# Swapping nanobody side chains against a helical patch of BamE

The surface this nanobody covered was a short helix and its neighbouring loops on BamE, an outer membrane protein assembly factor from Clostridia. The patch mixed exposed hydrophobic side chains with polar and charged ones. Nothing here was measured: the structures were predicted, and every outcome was inferred from them.

Target sequence: MKEFVWKHKKLTVIGFAILFFFSRNIIIHTFSTEKWEKYPENRVDMVDDLLEKNELLGMTKQEVFLLLGQPTENAYFKTENNMVYYLGPERGLIRIDSEWLVLEIQENRVSKVDICRD

Starting nanobody (VHH): QVQLQESGGGLVQAGGSLRLSCAASGNISSINSMGWYRQAPGKEREFVASILRSGTAFYADSVKGRFTISRDNAKNTVYLQMNSLKPEDTAVYYCAVLTIGSGPRRLVALYWGQGTQVTVSS

This is the structural model for those sequences.
């Protein structure tokens, strides 16, 4: 009797912990414009979701501004014909550099999408 | 729901100016991008200008240098200053709240105003 009850409590706690872990992971990695603008250092966690759900190629600058907000000012990768977004510290075990989303613009449209490290 | 009220349309001679206003009311906390479209008789509705809460503005090529969009965030009102007007600018001008659509990633008007007539005589 007690061993059966103890196993049910243990399985319930394990199930709840697994559910909680996956729920947190989904929230952290889901793109939204609000989170993107509010937490620029955490963009690395959501940029894959952004790119999967949004085909940035062919978007106008207006559409990019509406989706991603202001490009990062004074960005290392900035040129006359691109839009650059800071993504945060590089992903992986050794986090010396930062990651950046670089959108090349031709004729008011995104012509190339790159993720770069500085 | 958001309501948009345009004003300022009318009749003006070529070379003249008009200023359109669009006041937003209702559930306005989610509004970031507002803008203007126009529809001339027998033509499709076309983009004119838009402005973000930040003040960043965008213009159709046909109006660049002649039209200026601005906004007053405290009043939730957007203005379109139209200078050097041409007969080709004659249209019904519509205010819109803009977003990125959930299906195709396209600029989509979430809410429209009723429209205001602008007539430019030669």
């Amino acid at each position: 009797m007690k061993e059966f009850v103890w196993k049910h409590k243990k399985l319930t706690v394990i199930g709840f912990a697994i559910l909680f872990f996956f729920s947190r992971n989904i929230i952290i990695h889901t793109f939204s414009t609000e989170k993107w603008e509010k937490y620029p250092e955490n963009r690395v966690d959501m940029v894959d979701d952004l790119l999967e759900k949004n085909e940035l190629l062919g978007m106008t600058k207006q559409e990019v501004f509406l989706l991603l907000g202001q490009p990062t000012e004074n960005a290392y990768f900035k040129t006359e014909n691109n839009m650059v977004y800071y993504l945060g510290p590089e992903r992986g075990l050794i986090r010396i550099d930062s990651e950046w989303l670089v959108l090349e613009i031709q004729e008011n449209r995104v012509s190339k999408v790159d993720i770069c490290r500085d | 729901q958001v309501q948009l009220q345009e004003s300022g349309g009318g009749l003006v001679q070529a070379g003249g100016s008009l200023r359109l206003s669009c006041a937003a009311s209702g559930n306005i906390s989610s509004i970031n991008s507002m803008g203007w479209y126009r529809q001339a008789p027998g033509k499709e509705r076309e983009f004119v200008a838009s402005i973000l809460r930040s003040g960043t503005a965008f213009y159709a090529d046909s109006v660049k240098g002649r039209f200026t969009i601005s906004r007053d965030n405290a009043k939730n009102t957007v203005y379109l200053q139209m200078n050097s007007l041409k007969p080709e600018d004659t249209a019904v001008y519509y205010c819109a709240v803009l977003t990125i659509g959930s299906g195709p990633r396209r600029l989509v008007a979430l809410y429209w105003g009723q429209g205001t007539q602008v007539t430019v005589s030669s």

Numbering runs sequentially along each chain and follows no antibody scheme. In the starting model, the binder's CDR2 lay over target Q62, F65 and Q70, with framework F47 also against Q62. CDR1 reached target L66, while CDR3 covered target Q62, E63 and L66 and extended to N54 and E55.

## R106->M

Swapping CDR3 residue R106->M ranked worse than the starting design, which was kept. The arginine had only grazed target E63, and the methionine variant could not be placed reliably. A positive charge near that glutamate may have helped even without close contact.

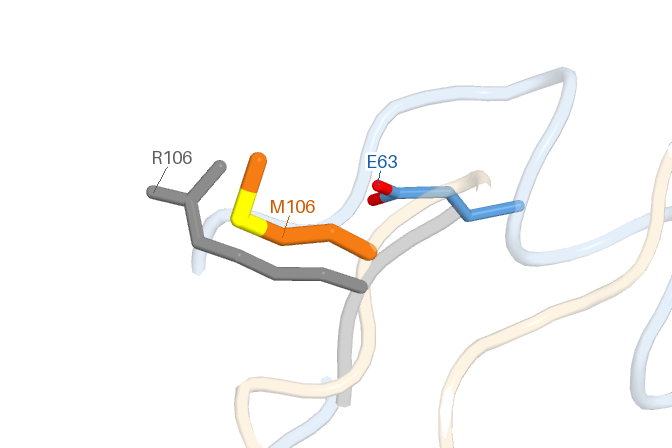
R106->M beside target E63, with the old side chain in gray, the new one in orange and the target in blue. The close-ups each come from a single predicted structure, whose polar contacts are dashed; a bond that most other predictions lack is treated as absent in the text.

## S54->T and F58->I

The CDR2 pair S54->T and F58->I was expected to reduce affinity and was dropped. Binder S54 had brushed target Q70, while F58 had rested on target Q62 and F65. No dependable pose emerged for the variant. Losing the flat aromatic face was a plausible cause, but the two swaps were not separated.

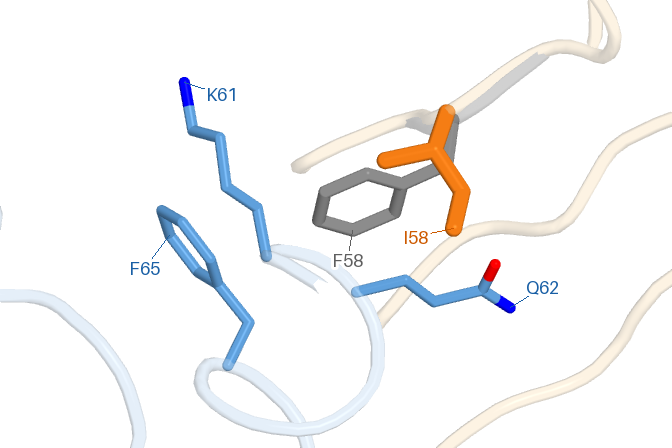
F58->I laid onto the earlier pose, with target K61, Q62 and F65.

## F58->H

On its own, F58->H ranked worse, so the starting design stayed. Histidine kept a ring where phenylalanine had met target Q62 and F65, yet the binding mode became uncertain. A smaller, more polar ring was probably a poorer partner for F65.

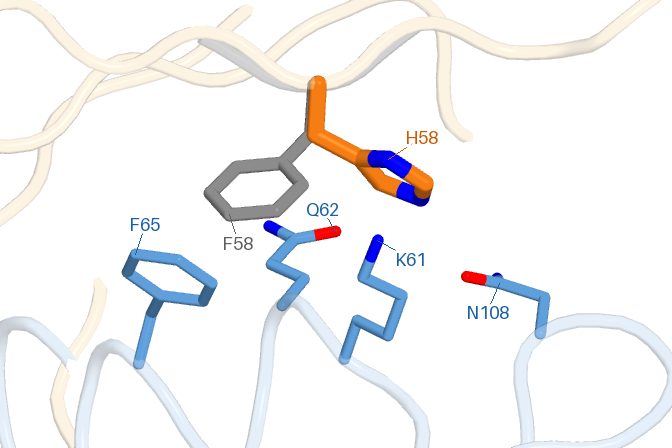
F58->H laid onto the earlier pose, with target K61, Q62, F65 and N108.

## T99->A

T99->A in CDR3 left the ranking about unchanged and was not carried forward. Both side chains only skimmed target L66, suggesting that threonine added little there. Binder R105 also stopped packing against target E55, at no evident cost.

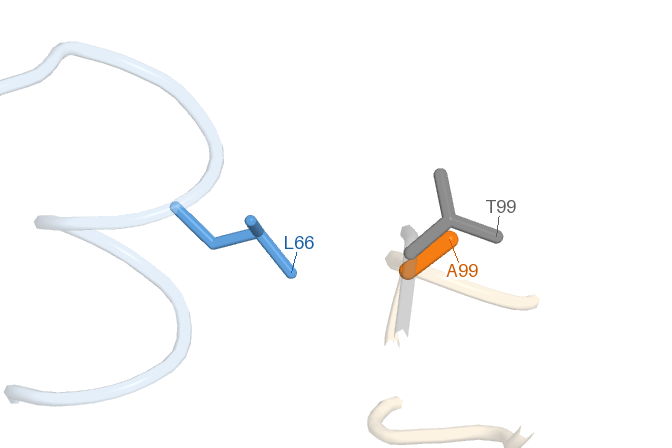
T99->A next to target L66.

## L52->Y

The CDR2 swap L52->Y was expected to enhance affinity and gave the best design so far. Leucine had leaned on target F65. Tyrosine kept that contact, reached target G69 and hydrogen bonded to target E37, so its ring and hydroxyl seemed to suit a spot where hydrophobic surface met an acid.

Elsewhere, binder I100 picked up target L67, while binder R105 lost its packing on target E55 and binder L107 lost its backbone hydrogen bond to target E63.

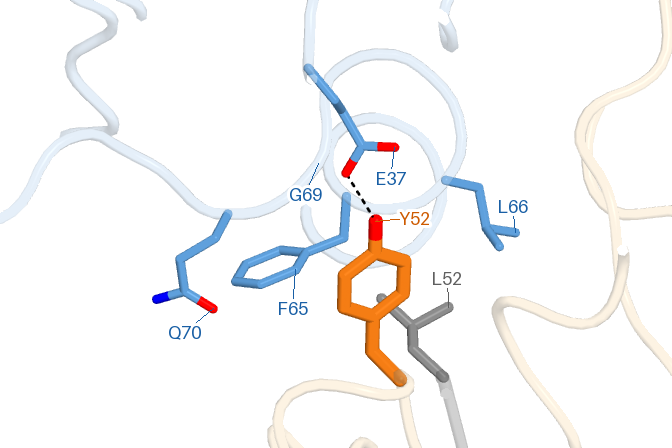
L52->Y among target E37, F65, L66, G69 and Q70.

## T56->S

Made in CDR2 of the Y52 design, T56->S ranked worse and was set aside. Threonine had sat against target F65, and the serine variant gave no trustworthy pose. Serine lacks threonine's methyl group, which may have supported the packing while tyrosine occupied binder position 52.

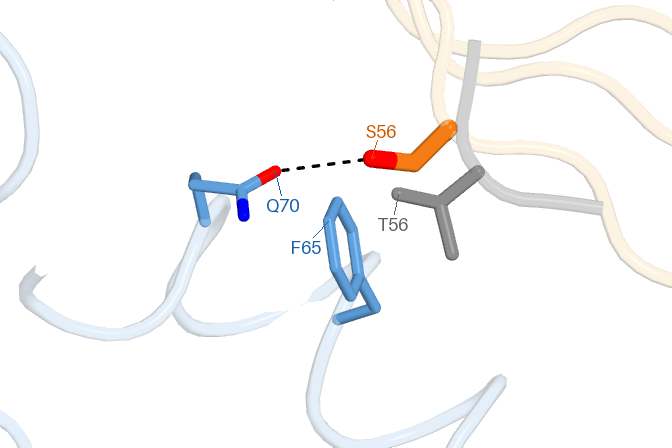
T56->S near target F65 and Q70.

## S33->Q

S33->Q in CDR1 ranked far worse than the Y52 design. Serine had made only marginal contact with target L66, and the variant's placement was unresolved. The much longer glutamine may not have fitted so close to the helix.

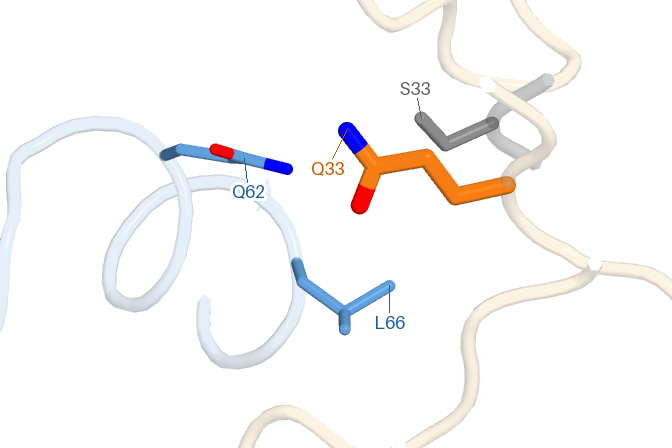
S33->Q with target Q62 and L66.

## Y52->G and F58->Y

Together, Y52->G and F58->Y were expected to reduce affinity sharply, and neither was kept. Binder Y52 had engaged target E37, F65 and G69, and binder F58 had covered target K61, Q62 and F65. The new complex was too uncertain to read. Glycine removed a whole side chain and tyrosine added a hydroxyl to a packed ring, so either could have contributed.

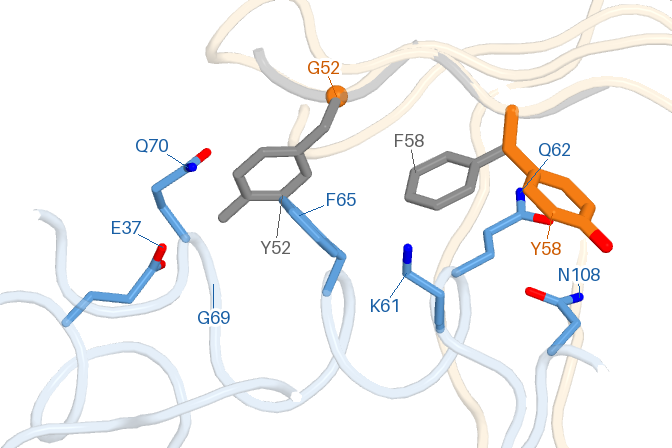
Y52->G and F58->Y laid onto the earlier pose, with target residues including E37, K61, Q62, F65 and G69.

## I100->V

Shortening CDR3 residue I100->V ranked worse than the best design so far. Isoleucine had spanned target E63, L66 and L67, whereas the valine variant had no reliable placement. With one carbon fewer, valine probably covered the two leucines less well.

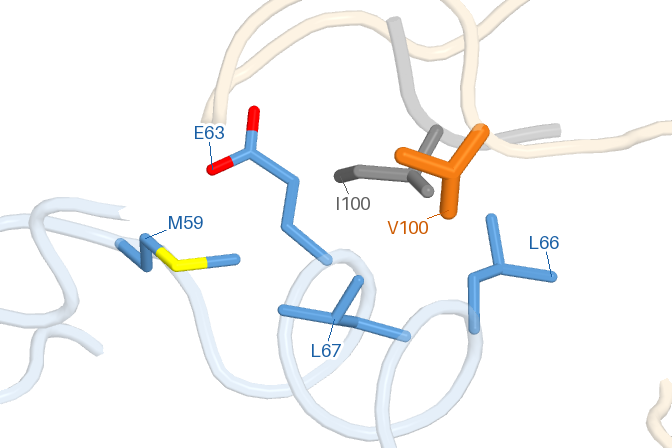
I100->V with target M59, E63, L66 and L67.

## S33->A

S33->A was expected to reduce affinity, leaving the Y52 design in place. Serine's faint contact with target L66 did not explain this, and the variant offered no clear pose to inspect. Since both a larger and a smaller residue fared poorly, the small polar side chain may have helped shape CDR1.

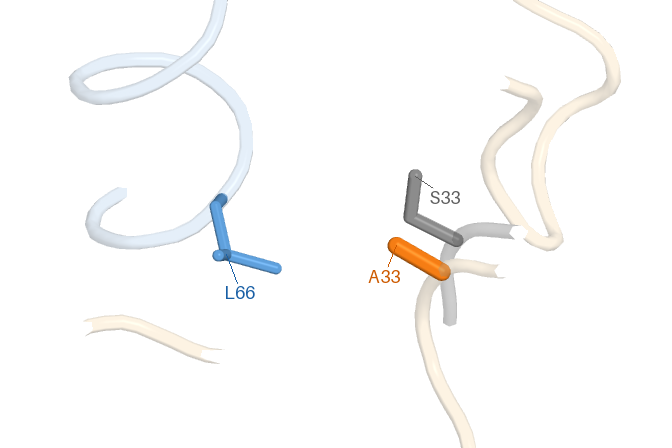
S33->A beside target L66.

## Y52->L and T56->S

Combining Y52->L with T56->S ranked better, and this variant became the best design so far. The restored leucine lay against target L66, replacing tyrosine's contacts with E37, F65 and G69. Binder S56 gave up threonine's packing on target F65 and only skirted target E37 and Q70.

The surrounding hydrogen bonds were rearranged. Binder Y37 replaced binder S50 as the partner of target Q62, binder S54 switched from target Q70 to target E37, and the backbone of binder A57 took up target Q70.

This design differed from the start only by T56->S. The same swap had thus hurt alongside Y52 and helped alongside L52, perhaps because the two smaller residues let CDR2 settle differently.

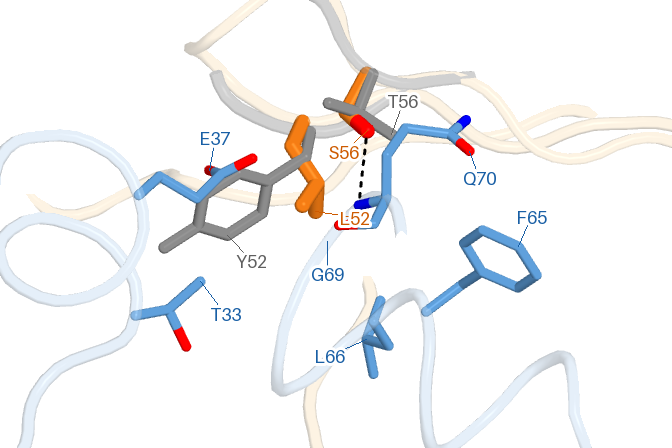
Y52->L and T56->S, with the old binder laid onto the new pose, near target T33, E37, F65, L66, G69 and Q70.

## S54->G

S54->G in CDR2 ranked far worse and was discarded. Serine had hydrogen bonded to target E37, which glycine hardly reached. Binder L52 gained contact with that glutamate, but the bond from binder A57's backbone to target Q70 disappeared. The hydroxyl probably anchored the loop, and glycine's flexibility may have added to the loss.

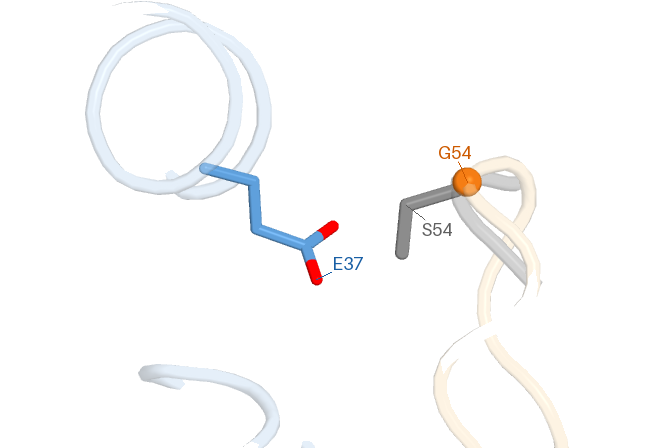
S54->G next to target E37.

## L52->D and S56->T

The pair L52->D and S56->T was expected to reduce affinity greatly and was not adopted. Leucine had rested on target L66, with serine at the fringe of target E37 and Q70. The variant could not be positioned with confidence. Aspartate would plausibly be unwelcome between hydrophobic residues and a glutamate, although the second swap also undid an earlier gain.

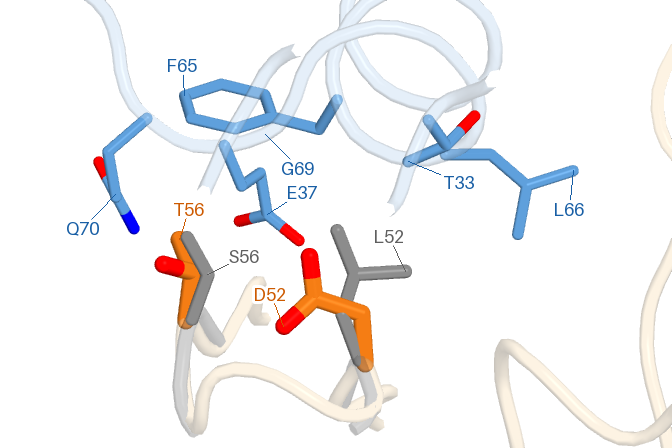
L52->D and S56->T laid onto the earlier pose, with target T33, E37, F65, L66, G69 and Q70.

## F58->W

F58->W ranked better and was carried forward. Tryptophan retained phenylalanine's contacts with target K61, Q62 and F65 and extended to M83 on a target strand. Given the earlier histidine result, this CDR2 position appeared to favor a broad, mostly hydrophobic ring.

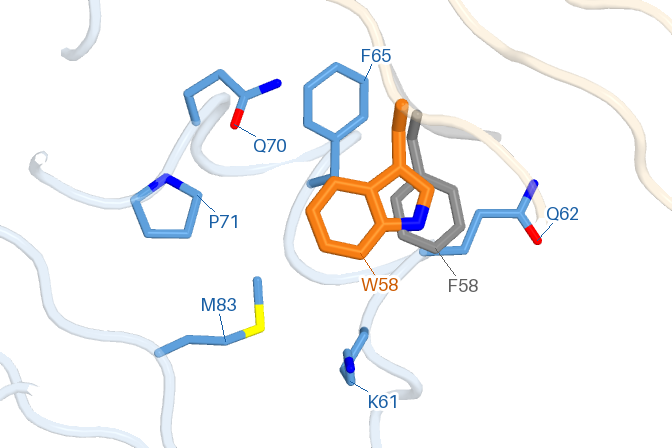
F58->W among target K61, Q62, F65, Q70, P71 and M83.

## L52->K

L52->K ranked about level with the W58 design, so leucine stayed. In that design, leucine had contacted target F65. Lysine lay along target E37, F65 and L66, formed a salt bridge with E37 and hydrogen bonded to the backbone of the other two.

Binder S56 gained a hydrogen bond to target Q70 and binder D61 a salt bridge with target K61, but binder S54 and S56 both lost their bonds to target E37. Lysine seemed to displace the glutamate's existing partners, which may explain why the new contacts brought no net benefit.

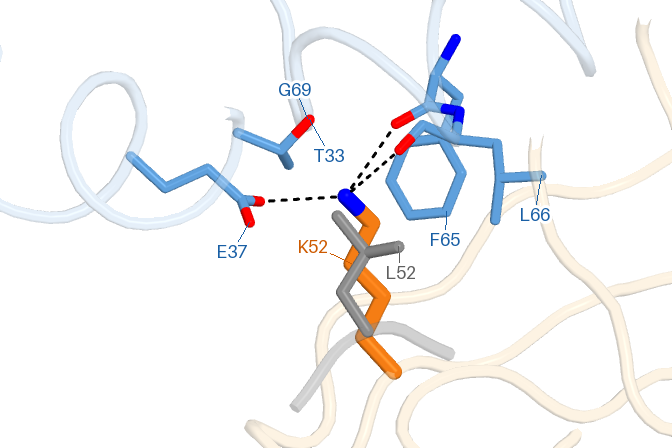
L52->K with target T33, E37, F65, L66 and G69.

## L52->H

L52->H ranked far worse than the W58 design. Leucine's contact with target F65 gave way to a complex with no well-defined arrangement. The contacts did not explain the size of the drop, and bulk alone was unlikely to, since tyrosine had fitted here in an earlier background.

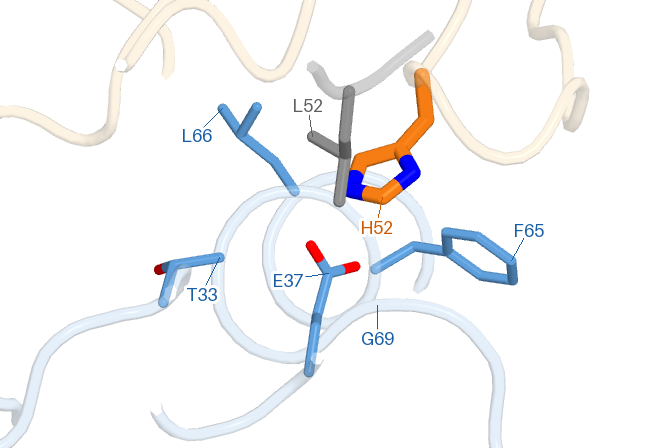
L52->H with target T33, E37, F65, L66 and G69.

## I100->L

The CDR3 swap I100->L was expected to enhance affinity and was kept. Isoleucine had been touching target E63 and L66, and leucine added L67, while binder R105 gained a hydrogen bond to target N54. Leucine is the same size as isoleucine but branches farther from the backbone, which probably put its bulk closer to the target's leucine pair.

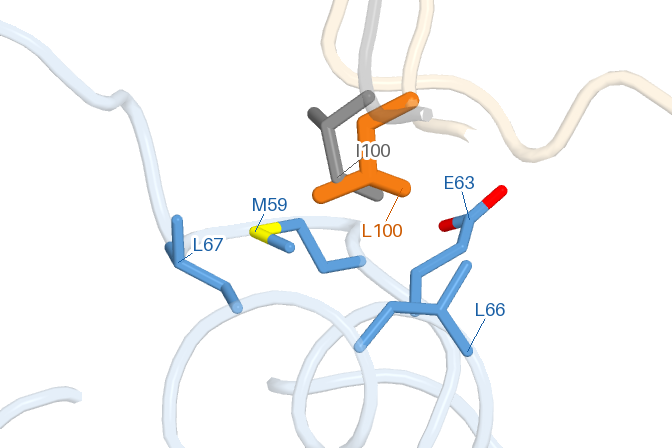
I100->L with target M59, E63, L66 and L67.

## The resulting design: T56->S, F58->W and I100->L

The best design overall carried T56->S, F58->W and I100->L. It ranked far better than the start, although its predicted interface was only moderately confident.

Final nanobody: QVQLQESGGGLVQAGGSLRLSCAASGNISSINSMGWYRQAPGKEREFVASILRSGSAWYADSVKGRFTISRDNAKNTVYLQMNSLKPEDTAVYYCAVLTLGSGPRRLVALYWGQGTQVTVSS

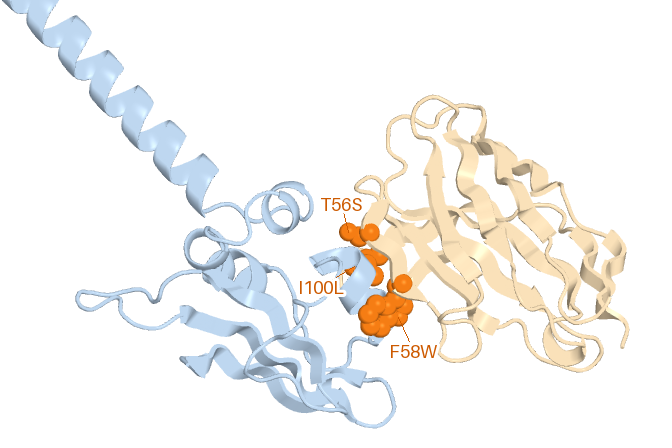
The whole final complex, with the target in pale blue, the binder in pale orange and the side chains that differ from the start as orange spheres.

## What this target wanted from a binder

The predictions favored hydrophobic cover along the target helix. Binder position 58 did best with a large aromatic, tryptophan, spread over target K61, F65, P71 and M83. Position 100 did best with leucine against target E63, L66 and L67, alongside binder L107 on target Q62, E63 and L66. Position 52 suited leucine on target F65 and tolerated lysine, while tyrosine helped when paired with T56.

Around that core, the models favored well-placed hydrogen bonds: from serines at binder positions 54 and 56 to target E37, from binder Y37 to target Q62, and from binder R105 to target N54.

They argued against histidine at binder position 52 or 58, glycine at 54, valine at 100, methionine at 106, and glutamine or alanine at 33. Glycine or aspartate at 52 and isoleucine or tyrosine at 58 also looked risky, though they appeared only in paired swaps. Binder positions 52 and 56 were best chosen together, because the preferred side chain at one depended on the other.